The target is a bacterial purine-nucleoside phosphorylase.

Target sequence: MIICAGNTENYDFAKSVGVGNIQVAINLSKIILENKVKRLIFVGSMGLYTKENELFSIFEFDDANNIELSSLNNQSYTPLNSTISSKLNSSNFICKDFSLANKMYEKYSFIGENMEAFGFFSCAKYFNINAKAILIATNYCDENAHSTYLNNYKKANELLENYLENKGYL

Starting binder sequence: MNSVLKQSMKQVAELRAAANSSEASTPEGRRALRKKAERLIRVLERRNEDSDSPEVIAQNRRLIAEVEAILAQL

Modelled complex:
């Protein structure tokens, strides 16, 4: 089953579950309970933490982490498991300070972030379902992250659909 | 009703409406609608693989047959 956030990231072949980790976890759990899902694929966009990767590049991930920017200087803590298991970070906020984005890359090896993958993988693990995220880079996590996303998402959606067709995911 | 089935029914209804609209009046529009129809058949077949409900499977098969009928007229 292919899953997306919806709104600007809505695809005919996907079931939309909302924006952000909380809405994804709630709505995907309902869909799993209604169906006999054998495999989950999340599709959508990501922001890059480093200039080493180019916009419109497509990445596949088997997990996501949920590490807050405040962890960079030990300004927060969590009692939750924060073991690094992915190159993808996921939170409910978009980083728009590229120096902080680069520090996330340097400290944790995250190449980028999205707003849904942590909720998606958390839900898939809870139900013991094999899962993958397939994400296209729409912007760098800098001061222009949102405006760059708005300029790029239509082209990104088209390129992502072509990738999924060519790889046999559709 | 199953939320995936509800989406499937809506998608078939939208395709039928588009096939009866000005979008179908040009060769380019018809070609685009044929591609959408062919993709929707594959999507509906995969949604059957995600169900063990005989009722949902029967409904999806009816929707596939409807999309095939639309495709034949494009």
């Amino acid at each position: 089953m292919i899953i997306c956030a919806g709104n600007t990231e809505n695809y005919d072949f996907a079931k939309s579950v909302g924006v952000g980790n909380i809405q994804v976890a709630i709505n995907l759990s309902k869909i799993i309970l209604e169906n006999k899902v054998k495999r989950l694929i999340f599709v959508g966009s990501m922001g890059l933490y480093t200039k080493e990767n180019e916009l419109f590049s497509i990445f596949e991930f088997d997990d996501a982490n949920n590490i807050e920017l405040s962890s960079l200087n030990n300004q927060s803590y969590t009692p939750l498991n924060s073991t690094i298991s992915s190159k993808l970070n996921s939170s409910n906020f978009i980083c728009k300070d590229f120096s902080l984005a680069n520090k996330m890359y340097e400290k944790y090896s995250f190449i980028g972030e999205n707003m849904e993958a942590f909720g998606f993988f958390s839900c898939a693990k809870y139900f013991n379902i094999n899962a993958k995220a397939i994400l296209i880079a729409t912007n760098y996590c800098d001061e222009n992250a949102h405006s760059t996303y708005l300029n790029n998402y239509k082209k990104a959606n088209e390129l992502l659909e072509n990738y999924l067709e060519n790889k046999g995911y559709l | 009703m199953n939320s995936v089935l509800k989406q499937s029914m809506k998608q078939v209804a939208e395709l039928r409406a588009a096939a009866n609209s000005s979008e179908a009046s040009t060769p380019e529009g018809r070609r685009a609608l044929r591609k959408k129809a062919e993709r929707l058949i594959r999507v509906l077949e995969r949604r059957n693989e995600d169900s063990d409900s005989p009722e949902v499977i029967a409904q999806n098969r009816r929707l596939i047959a409807e999309v095939e009928a639309i495709l034949a007229q494009l």

All structures here are predictions, and every effect on binding is judged from the computed interface rather than measured.

Q: With the starting design as the template, what does the binder change D50L do?

A: It causes a large predicted loss. D50, in the binder's second helix, rests against target M1 and forms a backbone hydrogen bond with target K36. With leucine, the binder cannot be placed reliably. Leucine offers the same backbone groups, so the aspartate's charge or shape probably matters. The template stays.

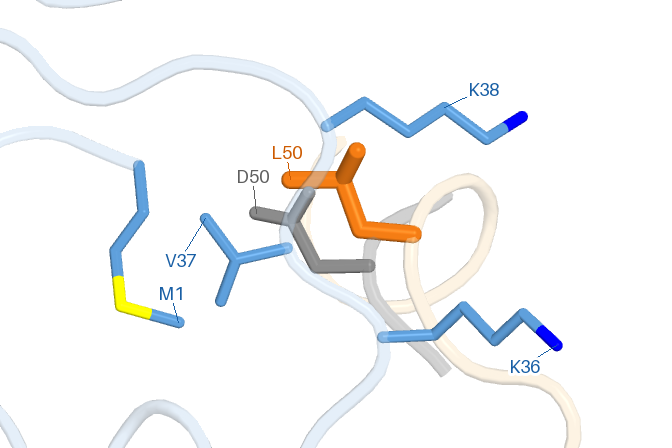
D50L overlaid on the template's pose, with the old side chain gray, the new one orange, and target M1, K36, V37 and K38 blue. Only one of the repeated predictions is pictured each time, with dashes for its possible hydrogen bonds; the text counts only contacts that most of the models share.

Q: How does the binder fare with N2R, V4Y and R42Y?

A: The predicted loss is large, and the changes are dropped. In the template, loop residue N2 hydrogen bonds to target E34 and N35, V4 in the first helix grazes target M1, I31 and N35, and R42 in the second helix forms a salt bridge with target E165. The variant has no dependable pose. Added bulk or the missing charge at 42 could be responsible.

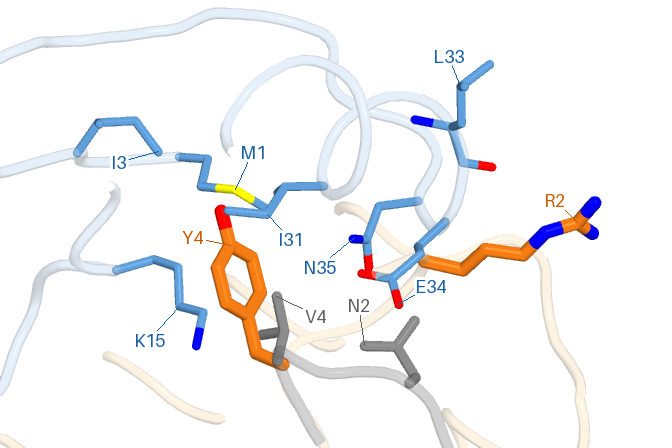
V4Y and N2R overlaid on the template's pose, near target M1, I31, E34 and N35.

Q: What comes of K10R, in the binder's first helix?

A: Predicted binding is about the same. Neither side chain keeps a steady contact with the target, and the positive charge is conserved. The template retains lysine.

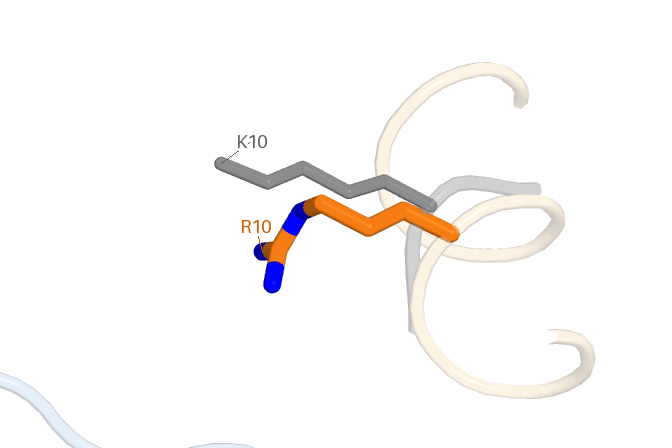
K10R, with no target residue near enough to draw.

Q: What about R47K, in the binder's second helix?

A: This is a predicted gain, and the variant becomes the template. Arginine only brushes target D12, F13 and A14, and lysine makes no lasting contact. Elsewhere, binder V4 settles against target M1, K15 and I31, while binder S3 loses a hydrogen bond to target E34, and binder D50 and D52 each give up a contact with target K36. The benefit seems to come indirectly, from a shift in how the binder sits.

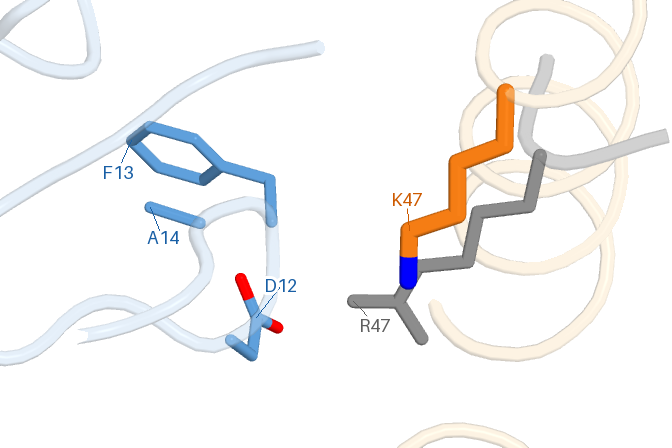
R47K beside target D12, F13 and A14.

Q: What happens with V4N, Q11R and D52N together?

A: A large predicted loss follows, and the template stands. Binder V4 lies against target M1, K15, I31 and N35, and binder Q11 hydrogen bonds to the backbone of target D12. In the loop after the second helix, D52 forms a salt bridge with target K38. The variant's placement is uncertain. Asparagine makes position 4 polar and position 52 neutral, either of which could hurt, as could the longer side chain at 11.

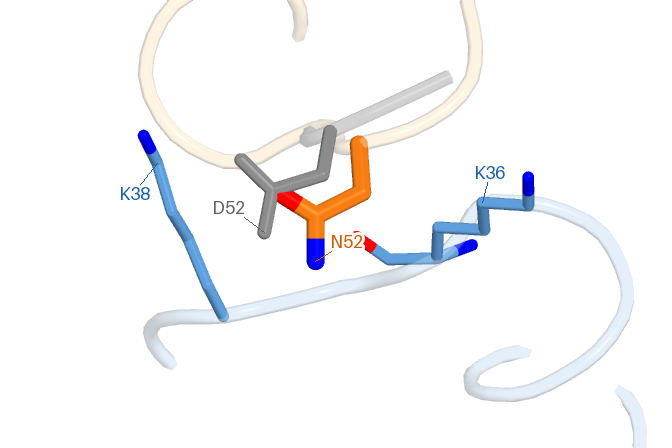
D52N overlaid on the template's pose, beside target K36 and K38.

Q: How do S3P, R46V and D50A affect the binder?

A: They bring a large predicted loss and are discarded. S3 is peripheral, but binder R46 leans on target Y169 and hydrogen bonds to its backbone. Binder D50 now forms a salt bridge with target R39 and hydrogen bonds to the backbones of target M1 and K38. Valine and alanine lack the reach and polar groups for most of this, which may be why no reliable pose emerges.

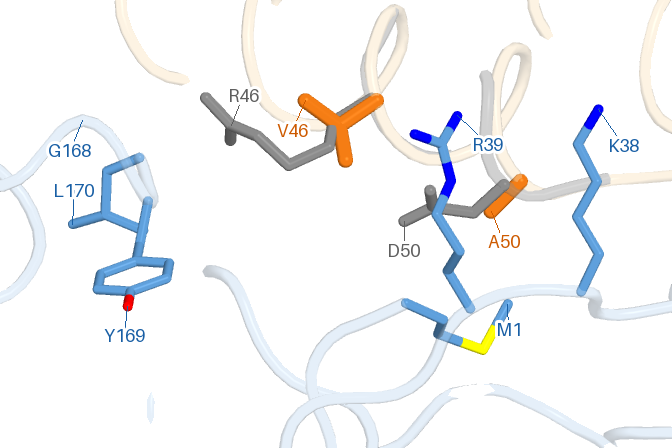
R46V and D50A overlaid on the template's pose, near target M1, K38, R39 and Y169.

Q: What is the effect of R39Y, R46I and D50K, all in the binder's second helix?

A: The round ends in a large predicted loss, so none is kept. Binder R39 pairs with target D12 and E161 and lies against target F13. Tyrosine cannot form those salt bridges, isoleucine cannot replace the hydrogen bond to target Y169, and lysine at 50 would face the like charge of target R39. Any of these could explain why the binder no longer docks convincingly.

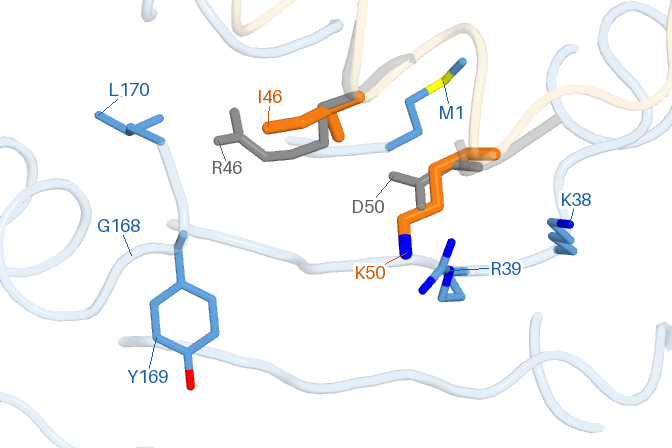
D50K and R46I overlaid on the template's pose, near target M1, K38, R39 and Y169.

Q: What do the binder changes M1S, K47R and E49A produce?

A: They produce a predicted gain, and all three enter the template. Their own contacts are faint: S1 with target E34, the restored R47 with target M1 and F13 to K15, and A49 with target K38. Position 49 loses a backbone hydrogen bond to target R39, while binder R46 gains packing against target I2. That packing may help, but no single change can be credited. Since R47K was itself a predicted gain, its reversal need not be the useful part.

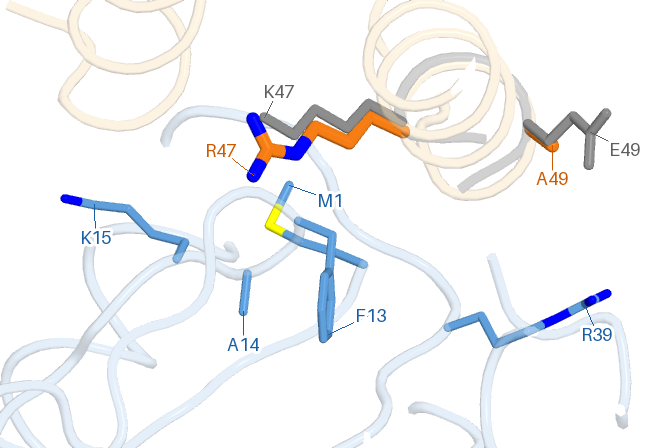
K47R and E49A with target M1, F13, A14, K15 and R39.

Q: How does D50Y fare in this template?

A: It gives a large predicted loss, and aspartate stays. Tyrosine removes the charge that pairs with target R39 and puts a bulky ring where aspartate hydrogen bonds to the backbone of target M1. As with leucine, the pose becomes unreliable. These two single changes suggest that the site favors a small, acidic side chain.

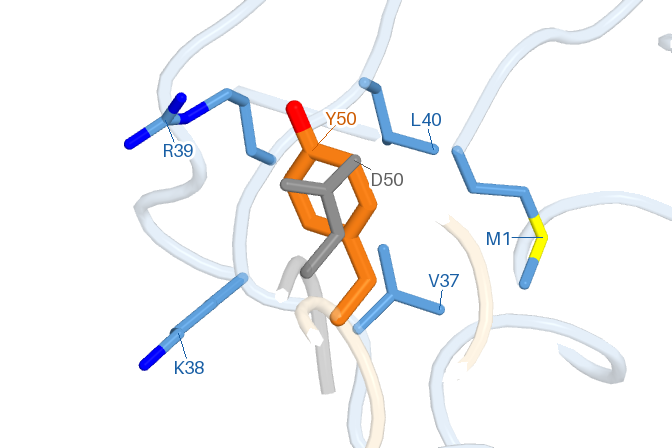
D50Y overlaid on the template's pose, near target M1, K38 and R39.

Q: What does K10R do in the current template?

A: The prediction is essentially unchanged. Binder A49 picks up a backbone hydrogen bond to target R39, but position 10 still has no regular partner on the target. The change is not adopted.

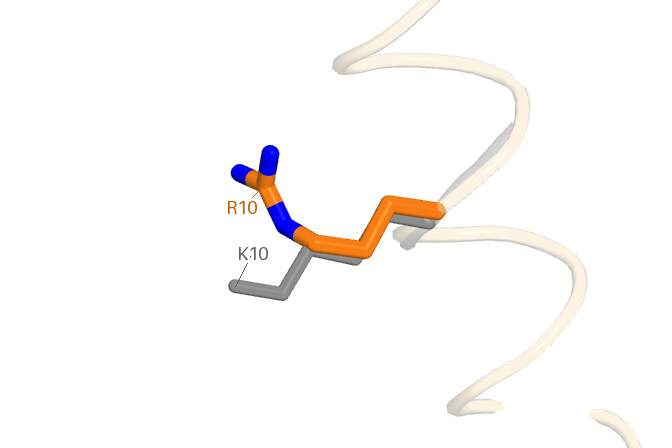
K10R, with no target residue within drawing distance.

Q: What follows from Q7Y, D52Y and V56Y?

A: There is a large predicted loss, and the template is retained. Binder position 7 trades a hydrogen bond to the backbone of target A14 for packing against target K15. Y52 keeps the backbone bond to target K36 but loses the salt bridge to target K38. In the third helix, Y56 makes less contact with target N35 than valine does. Binder V4 and R46 also lose packing, and new hydrogen bonds from binder S3 and R47 apparently do not compensate.

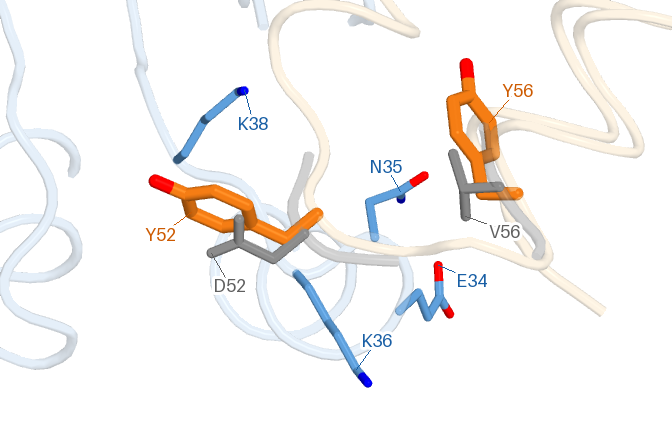
D52Y and V56Y beside target E34, N35, K36 and K38.

Q: What is the result of R42K?

A: Predicted binding holds level, and the template keeps arginine. Binder R42 forms a salt bridge with target E165 and both touches and hydrogen bonds to target L170. Lysine sustains none of this, so these contacts appear dispensable, at least while the positive charge remains.

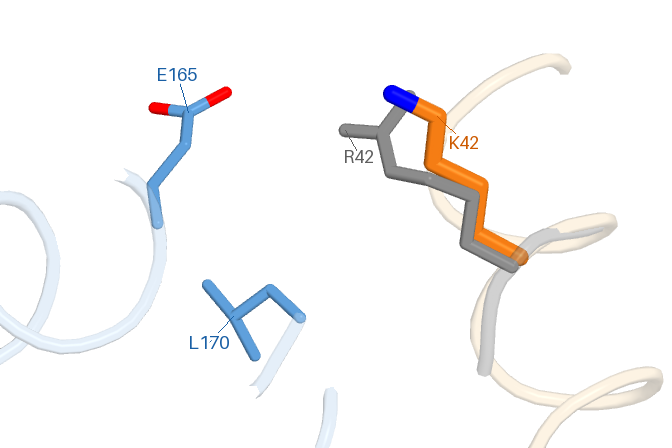
R42K near target E165 and L170.

Q: What if R42K is combined with A18G and V67A?

A: There is no clear predicted gain or loss, so the template stays. K42 only skims target L170, and binder R46 loses its packing against target I2. Binder positions 18 and 67, in the first and third helices, make no steady target contact before or after, which may explain their tolerance.

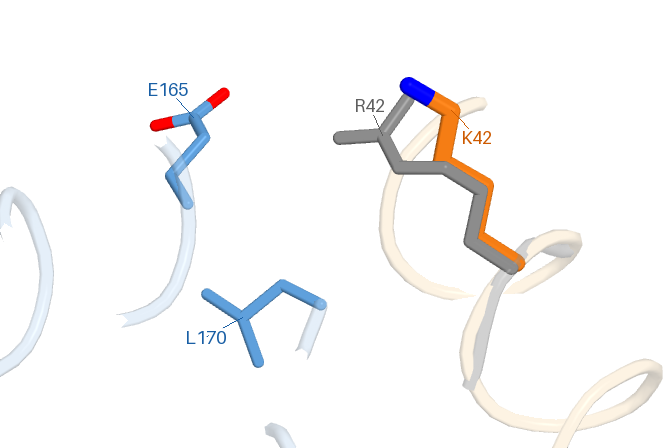
R42K in the combined variant, near target E165 and L170.

Q: How does the binder respond to S3P, K6E and L63M?

A: The predicted effect is neutral, and the changes are not kept. Proline, like serine, sits at the fringe near target K15 and E34, while binder positions 6 and 63 do not engage the target. Proline is often tolerated at the start of a helix. Its acceptance here points toward R46V or D50A as the source of the earlier loss involving S3P.

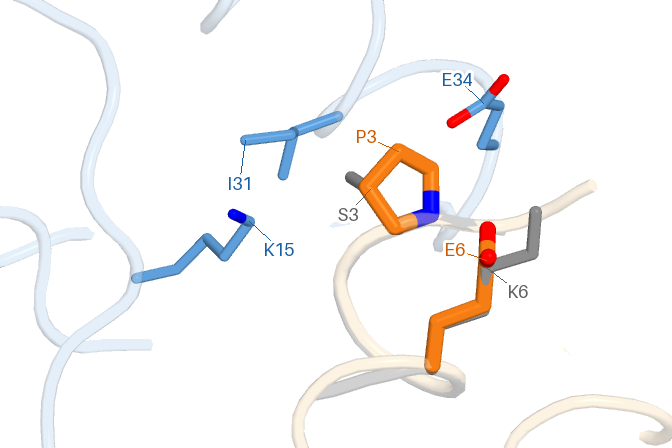
S3P and K6E with target K15, I31 and E34.

Q: What do Q11R, R42Y and R46F do together?

A: They lead to a large predicted loss and are set aside. All three original binder residues hydrogen bond to the target's backbone: Q11 at D12, R42 at L170, and R46 at G168 and Y169. The variant finds no trustworthy pose. Phenylalanine's side chain cannot donate such bonds, a plausible cause, but Q11R and R42Y also appear in earlier losses.

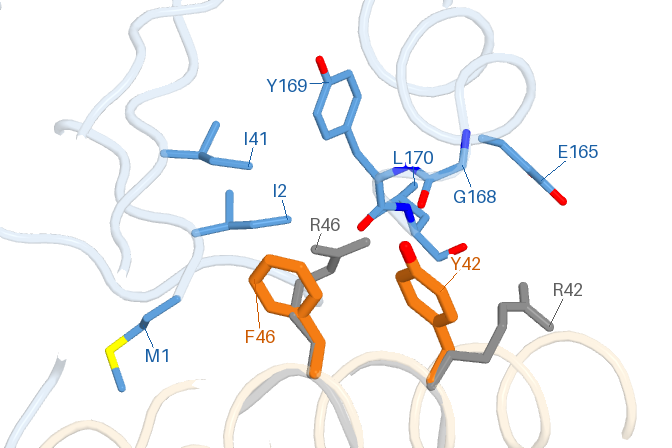
R46F and R42Y overlaid on the template's pose, near target I2, E165, G168, Y169 and L170.

Q: What comes of V4F, R47N and S51T?

A: The outcome is a predicted loss, and the template is unchanged. Binder F4 still lies against target M1, K15 and I31 but no longer N35, and binder D52 loses its packing against target K38. Binder N47 meets target M1, and T51 preserves serine's hydrogen bond to the backbone of target N35. The larger ring may disturb the fit, though these modest differences do not settle the cause.

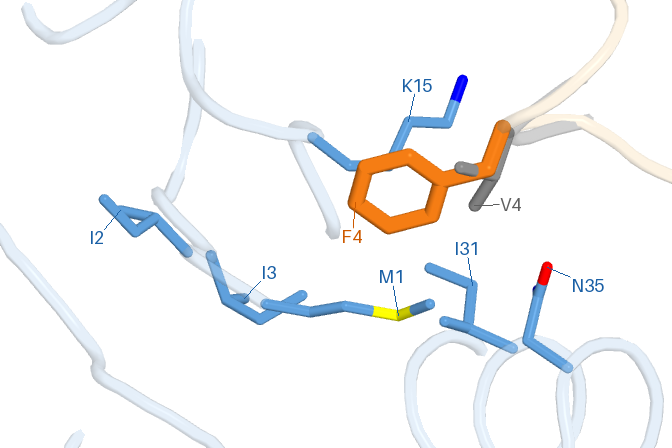
V4F among target M1, K15, I31 and N35.

The best design is the template formed by M1S, K47R and E49A, a large predicted gain over the start. Because position 47 returns to arginine, it differs from the start only by M1S and E49A.

Final binder sequence: SNSVLKQSMKQVAELRAAANSSEASTPEGRRALRKKAERLIRVLERRNADSDSPEVIAQNRRLIAEVEAILAQL

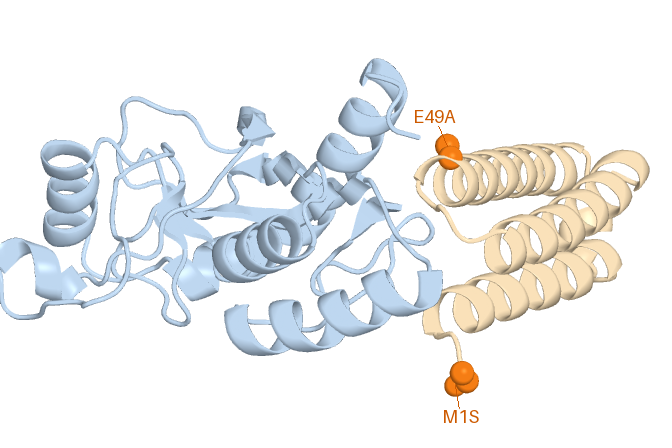
The final complex, with the target pale blue, the binder pale orange, and the side chains changed by M1S and E49A as orange spheres.

For this target, the predictions most clearly favor aspartate at binder position 50, facing target M1 and R39. They also favor designs that keep binder R46 against target I2, G168 and Y169, binder R39 among the acidic target residues D12, E161 and E165, and binder D52 beside target K38. A compact, nonpolar V4 and the hydrogen-bonding glutamines at 7 and 11 complete the pattern. Apart from D50, the evidence for these positions comes from combined changes. Binder V43 covers target F13 but is untested.

The predictions tolerate lysine at binder position 42 and the changes tried at peripheral positions 6, 10, 18, 63 and 67. They disfavor replacing the charged side chains at 39, 46, 50 and 52 with nonpolar or aromatic ones, and every variant that puts a new aromatic ring at this interface shows a predicted loss.